The target is a thioredoxin family protein from a Candidatus Woesearchaeota archaeon.

Target sequence: MRWEIIIGLMLMAGCTTTAGTVDSEKKSPAREDSFGLPIKNPTVDKLEILHFHATNQCYSCITVGKYAEETVNTYFADEVKSGRIVFAHVNGELPENSELVRRYGATGSSIWLGIYKGEDFEAEQNINVWYKIGDKKDYMDYFKGVIEGKLYG

Starting minibinder sequence: QFEPKILDIDQDDNILTVDMESELDPADVRAQFERLIRQNLPDRRGLIAMQFRIRRRPGEIPRWQIQMLFRSSDDARRIRDALERERRRQ

Modelled complex:
Amino acid sequence: MRWEIIIGLMLMAGCTTTAGTVDSEKKSPAREDSFGLPIKNPTVDKLEILHFHATNQCYSCITVGKYAEETVNTYFADEVKSGRIVFAHVNGELPENSELVRRYGATGSSIWLGIYKGEDFEAEQNINVWYKIGDKKDYMDYFKGVIEGKLYG
Amino acid sequence: QFEPKILDIDQDDNILTVDMESELDPADVRAQFERLIRQNLPDRRGLIAMQFRIRRRPGEIPRWQIQMLFRSSDDARRIRDALERERRRQ
């Protein structure tokens, strides 16, 4: 499920009729994080969307960051204003950014999402955006869905 | 030697997902996967994409998930077998 970002085709498991209802709600099974582990804090406190780049950028690197920024500013303006979403271009070659680069594991030009839930931090690179830099609408529609999934899914 | 502690290896056709723990820097984790791929795929182009995810929680060893998309299930199996051999050494 959580890995459909690369493949785009994996169906939701558990779409089955069951004889027992799922409502022992109560005990609704503990929600799991993206690693299949129990979530300690289910609330997303902040989502960082970072464009890591080199000092010298090619057209594709500039474009992948530009479309990510436009997606955030077009569809998530309220979340940016409140600070719940932070977007930044990060020059990964500058010494002052080295801790941030290490935290994410970023190498080269890349788009990363950082998800903060209480004490937990998850970092995830999105490589699918590279296949969409040729079509701004497709890029922005896709990336909007990715962001919504992290915040509300 | 493959240093991260492998917790699970799942293959779905041409997709391989690895769950593991490691305190290594992400650059070192990436380098170890690149070496494993180089040593165990006949043609490195058999790996189409590799995506990393990291979960950090204070007091716990970072958890990692690496998803690899291969051109064929045979290439995925080759890397799965190499990872299983490394897991057995752990």
């Amino acid at each position: 499920m959580r890995w459909e970002i690369i493949i785009g085709l994996m169906l939701m498991a558990g779409c089955t009729t069951t004889a027992g209802t799922v409502d022992s709600e109560k005990k609704s099974p503990a929600r799991e994080d993206s690693f299949g582990l129990p979530i300690k804090n289910p609330t997303v406190d902040k989502l960082e969307i970072l464009h890591f780049h080199a000092t010298n950028q090619c057209y594709s690197c500039i474009t992948v960051g530009k479309y990510a920024e436009e997606t955030v500013n077009t569809y998530f303006a309220d979340e940016v204003k409140s600070g719940r979403i932070v977007f930044a271009h990060v020059n990964g070659e500058l010494p002052e950014n080295s801790e941030l680069v290490r935290r994410y594991g970023a190498t080269g030009s890349s788009i990363w999402l950082g998800i903060y839930k209480g004490e937990d931090f998850e970092a995830e690179q999105n490589i699918n955006v590279w296949y969409k830099i040729g079509d701004k609408k497709d890029y922005m529609d896709y990336f909007k869905g990715v962001i919504e999934g992290k915040l509300y899914g | 030697q493959f240093e991260p502690k492998i917790l699970d290896i799942d293959q779905d056709d041409n997709i391989l997902t690895v769950d593991m723990e490691s305190e290594l820097d992400p650059a070192d984790v990436r380098a170890q996967f690149e070496r494993l791929i180089r040593q165990n795929l006949p043609d490195r182009r058999g790996l189409i994409a590799m995506q990393f995810r990291i979960r950090r929680r204070p007091g716990e060893i970072p958890r990692w998930q690496i998803q690899m998309l291969f051109r064929s299930s045979d290439d995925a199996r080759r890397i799965r077998d190499a990872l299983e051999r490394e897991r057995r050494r752990q």

All structures and changes in binding described here are computational predictions that have not been checked by experiment.

The first design carries R30T in binder helix 1, where Arg30 hydrogen-bonds to the backbone of target Gly105. Predicted affinity decreases sharply, and the starting sequence remains the current lead. The variant cannot be placed reliably on the target, probably because threonine is too short to reach that backbone.

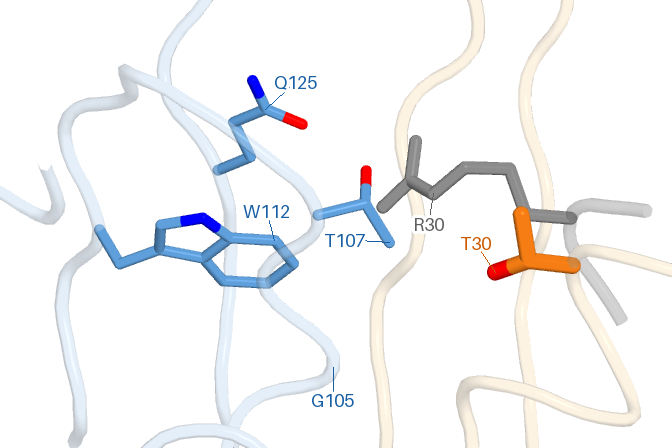
R30T is shown with target Gly105, Thr107, Trp112 and Gln125, with the old side chain in gray, the new one in orange and target residues in blue. In every panel, a dashed line is a polar contact in that particular model; the discussion ignores those that don't recur across predictions.

A49L+R53V+R57Q alters binder strand 3 and the following loop. Ala49 grazes target Ile127, Arg53 forms a salt bridge with target Glu124 and hydrogen-bonds to Ser34, and Arg57 pairs with target Asp120 near Lys40. The design ranks far lower than the current lead. No dependable binding mode emerges. Removing both salt bridges is a plausible cause, although the substitutions cannot be judged separately.

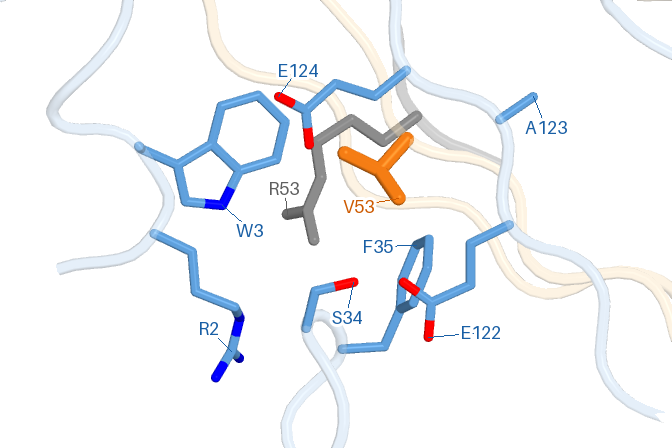
R53V is superimposed on the earlier pose, near target Trp3, Ser34, Phe35 and Glu124.

In A27S+Q51E+I54H, the outgoing Ala27 has no persistent target contact, Gln51 rests against target Trp3, and Ile54 pairs backbone to backbone with target Ala123. The modelled interaction gets stronger, and this design becomes the current lead. Ser27 meets target Arg102, and Glu51 lies against target Ile6 and Ile127. His54 keeps the strand pairing and adds a hydrogen bond to the backbone of target Tyr104. Binder Arg30 gains a hydrogen bond to target Gln125, while binder Arg56 loses those to the backbone of target Arg102 and Arg103. A polar ring that can bond where isoleucine cannot may contribute, but this design does not isolate it.

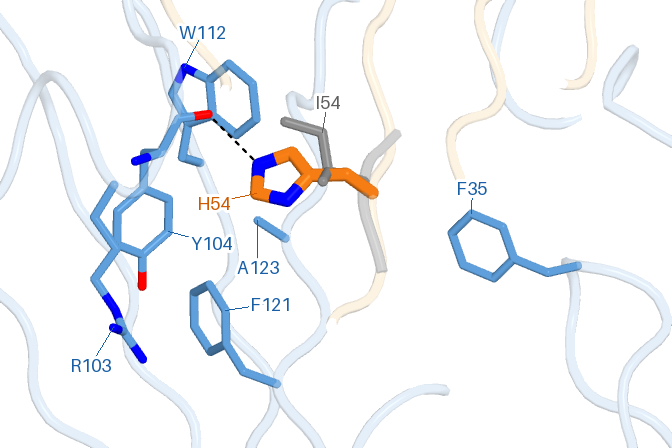
I54H is shown among target Arg103, Tyr104, Phe121 and Ala123.

F52M replaces a strand 3 phenylalanine that leans on target Trp112 and pairs with the backbone of target Gln125. Predicted affinity is essentially unchanged, so the substitution is not kept. Methionine preserves both contacts, suggesting that a flexible hydrophobic chain can stand in for the ring.

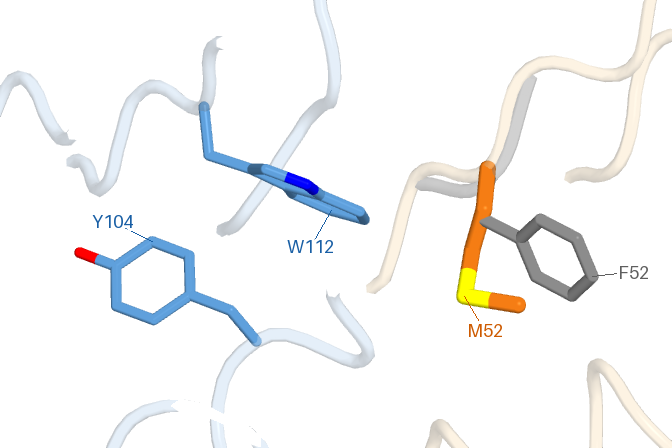
F52M is shown beside target Tyr104 and Trp112.

E51P+R63H+Q65N spans binder strands 3 and 4. Glu51 contacts target Ile6 and Ile127, Arg63 contacts target Leu37, and Gln65 contacts target Trp3 and Phe35. The combination comes out far behind in the prediction and yields no trustworthy complex. Proline lacks a backbone NH and may distort the strand that pairs with the target, though the shorter side chains on strand 4 could also be responsible.

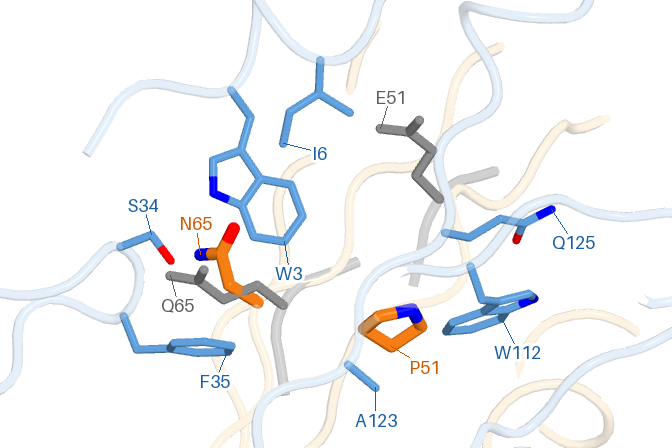
E51P+Q65N is overlaid on the earlier pose, with target Trp3, Ile6, Phe35 and Gln125.

P26I+H54N+R56Q changes Pro26, which sits against target Arg102 and Arg103, His54, which bonds to the backbone of target Tyr104 and Ala123, and Arg56, which pairs with the backbone of target Phe121. Together these are predicted to weaken binding greatly. The binder's placement is too uncertain to assign new contacts. Disturbing the start of helix 1 or losing the histidine ring could each matter.

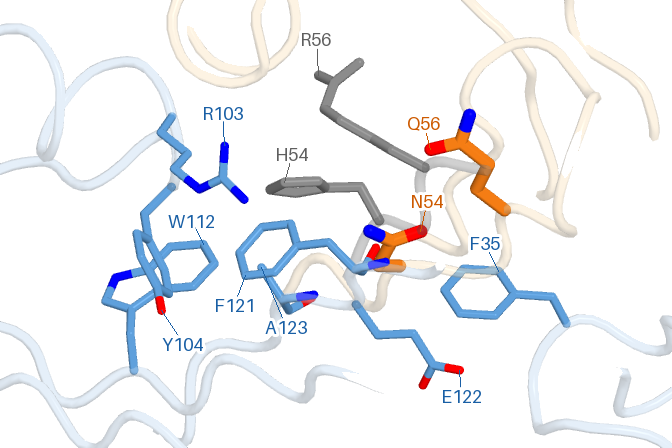
H54N+R56Q is overlaid on the earlier pose, with target Arg103, Tyr104, Phe121 and Ala123.

W64F shrinks a strand 4 aromatic residue that only brushes target Phe35. The design ranks higher and becomes the current lead. Phe64 makes the same marginal contact, and binder Arg30 loses its contact with target Thr107, so the interface does not explain the gain. The smaller ring may fit better within the binder's own fold.

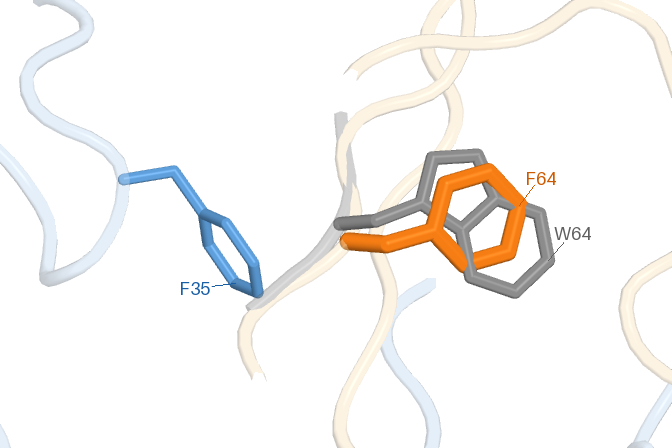
W64F is shown with target Phe35.

E51Q restores the original glutamine where Glu51, in the current lead, touches target Trp3 and lies near the like charge of target Glu124. The two designs rank about equally, and Glu51 stays. Gln51 also touches Trp3, and binder Asp28 gains a salt bridge with target Arg102. Charge at position 51 appears to matter little.

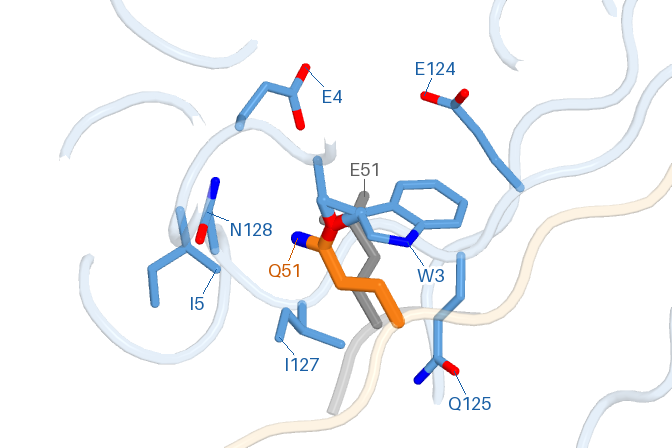
E51Q is shown near target Trp3, Glu124, Gln125 and Ile127.

R30F+E51N+H54L replaces Arg30, which hydrogen-bonds to target Gly105 and Gln125, Glu51, which adjoins target Trp3, and His54, which now bonds to the backbone of target Arg103 and Tyr104. The modelled interaction gets much weaker. The binder shifts, with Phe30 resting on Gly105, Asn51 scarcely reaching the target, and Leu54 lying against target Tyr104, Phe121 and Ala123. Nonpolar contact seems a poor exchange for the lost hydrogen bonds.

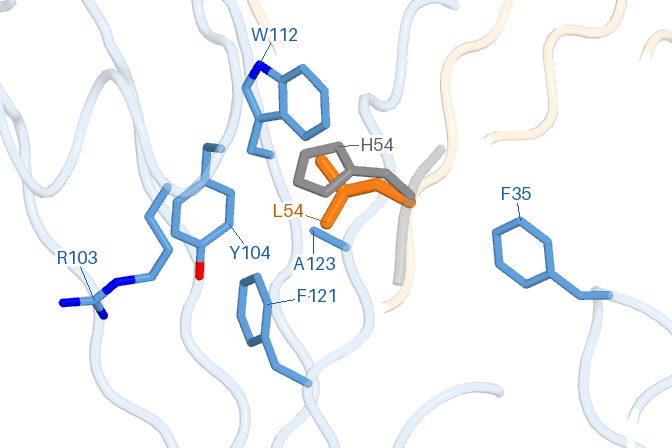
H54L is shown near target Arg103, Tyr104, Phe121 and Ala123, with the previous binder superimposed on the new pose.

H54L alone changes the same histidine, with its bonds to the backbone of target Arg103 and Tyr104. Predicted affinity decreases, though less than with the triple substitution, and His54 is retained. Leucine keeps the pairing with target Ala123 and contacts target Tyr104 and Phe121, but its side chain cannot hydrogen-bond. This suggests that the end of the target helix favors a polar partner despite its aromatic surroundings.

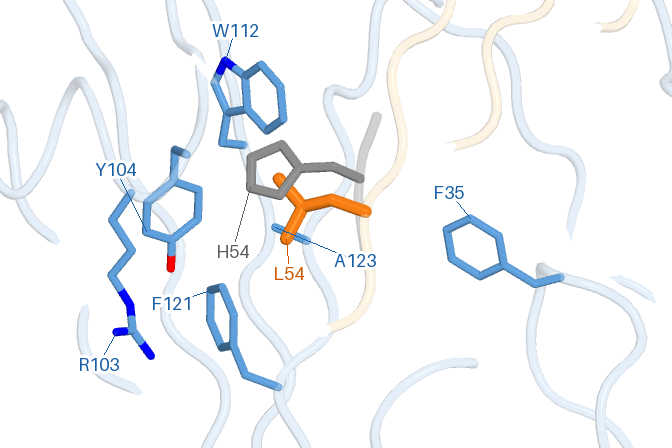
H54L is shown among target Arg103, Tyr104, Trp112, Phe121 and Ala123.

R30F+F52Y+R53F affects Arg30, bonded to target Gly105 and Gln125, Phe52, set against target Trp112, and Arg53, salt-bridged to target Glu124. It ranks far below the current lead. In the shifted complex, Tyr52 keeps the contacts of Phe52, while Phe30 touches Gly105 and Phe53 touches target Ser34 and Glu124. The loss of the arginines' polar bonds is the likeliest explanation, although a cost from tyrosine cannot be excluded.

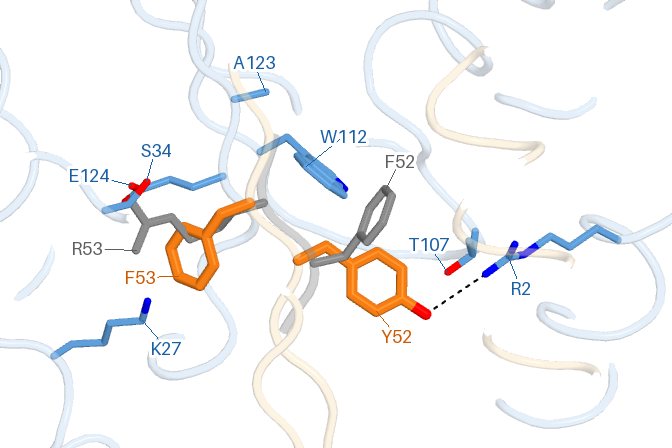
F52Y+R53F is shown near target Ser34, Trp112 and Glu124, with the previous binder superimposed on the new pose.

E23D shortens a binder loop residue that has no lasting contact with the target. The design comes out level in the prediction and is not adopted. Asp23 also stays clear of the target, consistent with a conservative change outside the interface.

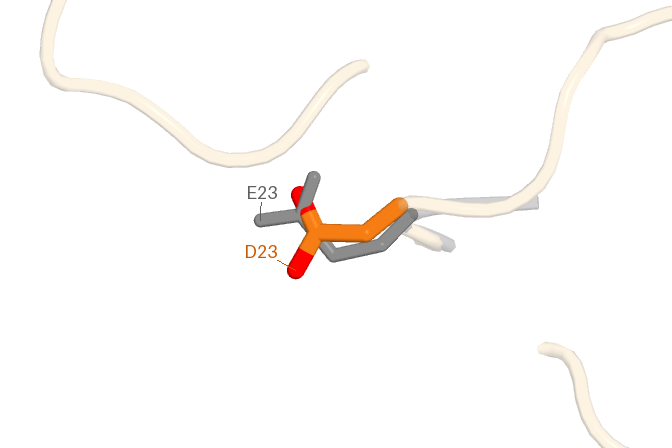
E23D is shown with no target residue near enough to draw.

F52M is now applied to a lead containing Phe64, in which Phe52 still contacts target Trp112 and pairs with target Gln125. Predicted affinity increases, making this design the current lead. Met52 keeps both contacts and also reaches target Gly105. Binder Pro26, Arg30 and Glu51 gain contacts with target Tyr104, Thr107 and Ile127, respectively. Since the same substitution is neutral alongside Trp64, its flexibility may allow a closer fit only with the smaller Phe64.

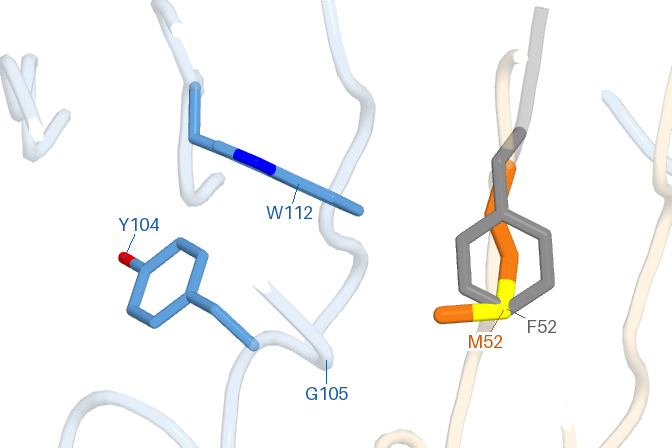
F52M is shown with target Tyr104, Gly105 and Trp112.

In P26V+E34P+E51L, the outgoing Pro26 lies against target Arg103 and Tyr104, Glu34 skims target Thr107, and Glu51 contacts target Trp3 and Ile127. These substitutions are predicted to weaken binding substantially. Val26 meets target Gly105, Pro34 has no stable contact, and Leu51 meets target Gln125. Binder Arg53 regains its salt bridge, but Ser27 leaves target Arg102, and Arg30 and Met52 lose their interactions with Gly105. A proline within helix 1 may distort this region, though its effect is not isolated.

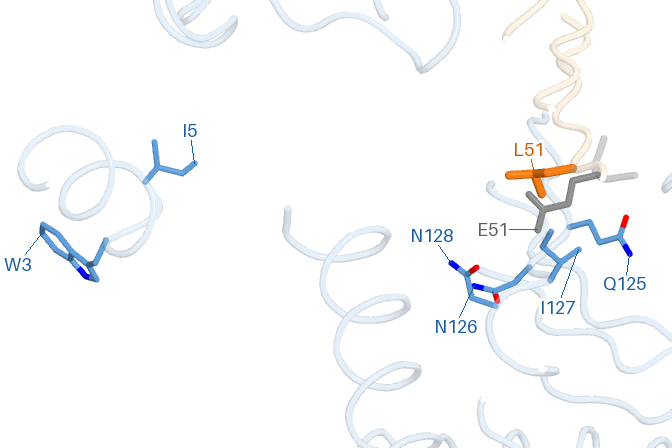
E51L is shown near target Trp3, Gln125 and Ile127.

R56Q replaces a strand 3 arginine that lies against target Phe121 and pairs with its backbone. The modelled interaction is about as strong as before, and the current lead stands. Glutamine keeps both contacts, although binder Glu51 and Gln67 part from target Trp3. The charge at position 56 seems dispensable, which points to the other substitutions as the likelier source of the loss with P26I+H54N+R56Q.

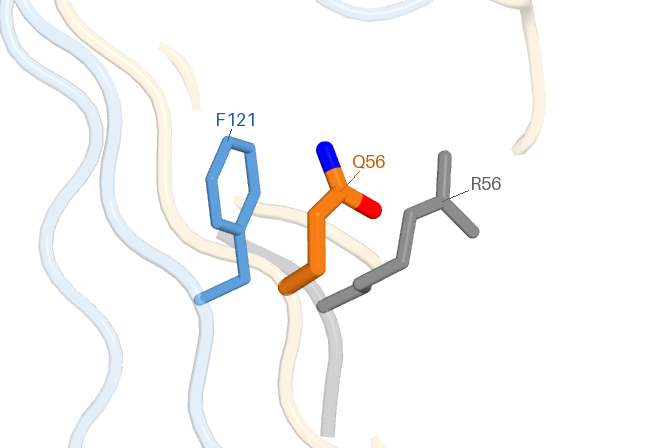
R56Q is shown beside target Phe121.

The best design overall carries A27S+Q51E+F52M+I54H+W64F. It ranks far higher than the starting design, and its interface is predicted with confidence.

Final sequence: QFEPKILDIDQDDNILTVDMESELDPSDVRAQFERLIRQNLPDRRGLIAMEMRHRRRPGEIPRFQIQMLFRSSDDARRIRDALERERRRQ

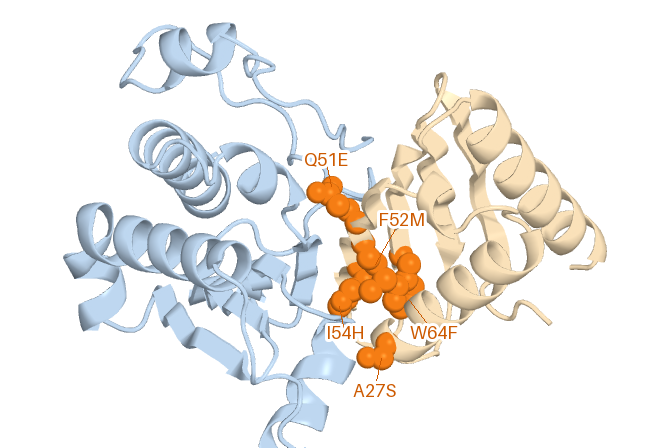
The whole complex is shown with the target in pale blue, the binder in pale orange and the substituted side chains as orange spheres.

The predictions favor a binder whose strand 3 pairs with the target's strand, joining the backbones of binder positions 52, 54 and 56 to target Gln125, Ala123 and Phe121. Position 52 suits a hydrophobic side chain against target Trp112, preferably methionine when the binder also has the favored Phe64. Position 54 suits histidine, which bonds to the backbone of target Arg103 and Tyr104. On helix 1, the models favor the long hydrogen-bond donor Arg30 reaching target Gly105 and Gln125, with Pro26 and Ser27 against the target helix.

Complementary charges surround this core in the best model, although none of these pairs is tested alone. Binder Arg53, Arg55 and Arg57 face target Glu124, Asp33 and Asp120, while binder Asp25 and Glu60 meet target Arg102 and Lys40. Binder positions 51 and 56 tolerate glutamine, and position 23 tolerates aspartate. The predictions disfavor giving up the side-chain hydrogen bonds at positions 30 and 54 and, on the evidence of combined substitutions only, making position 53 nonpolar or placing proline within helix 1 or strand 3.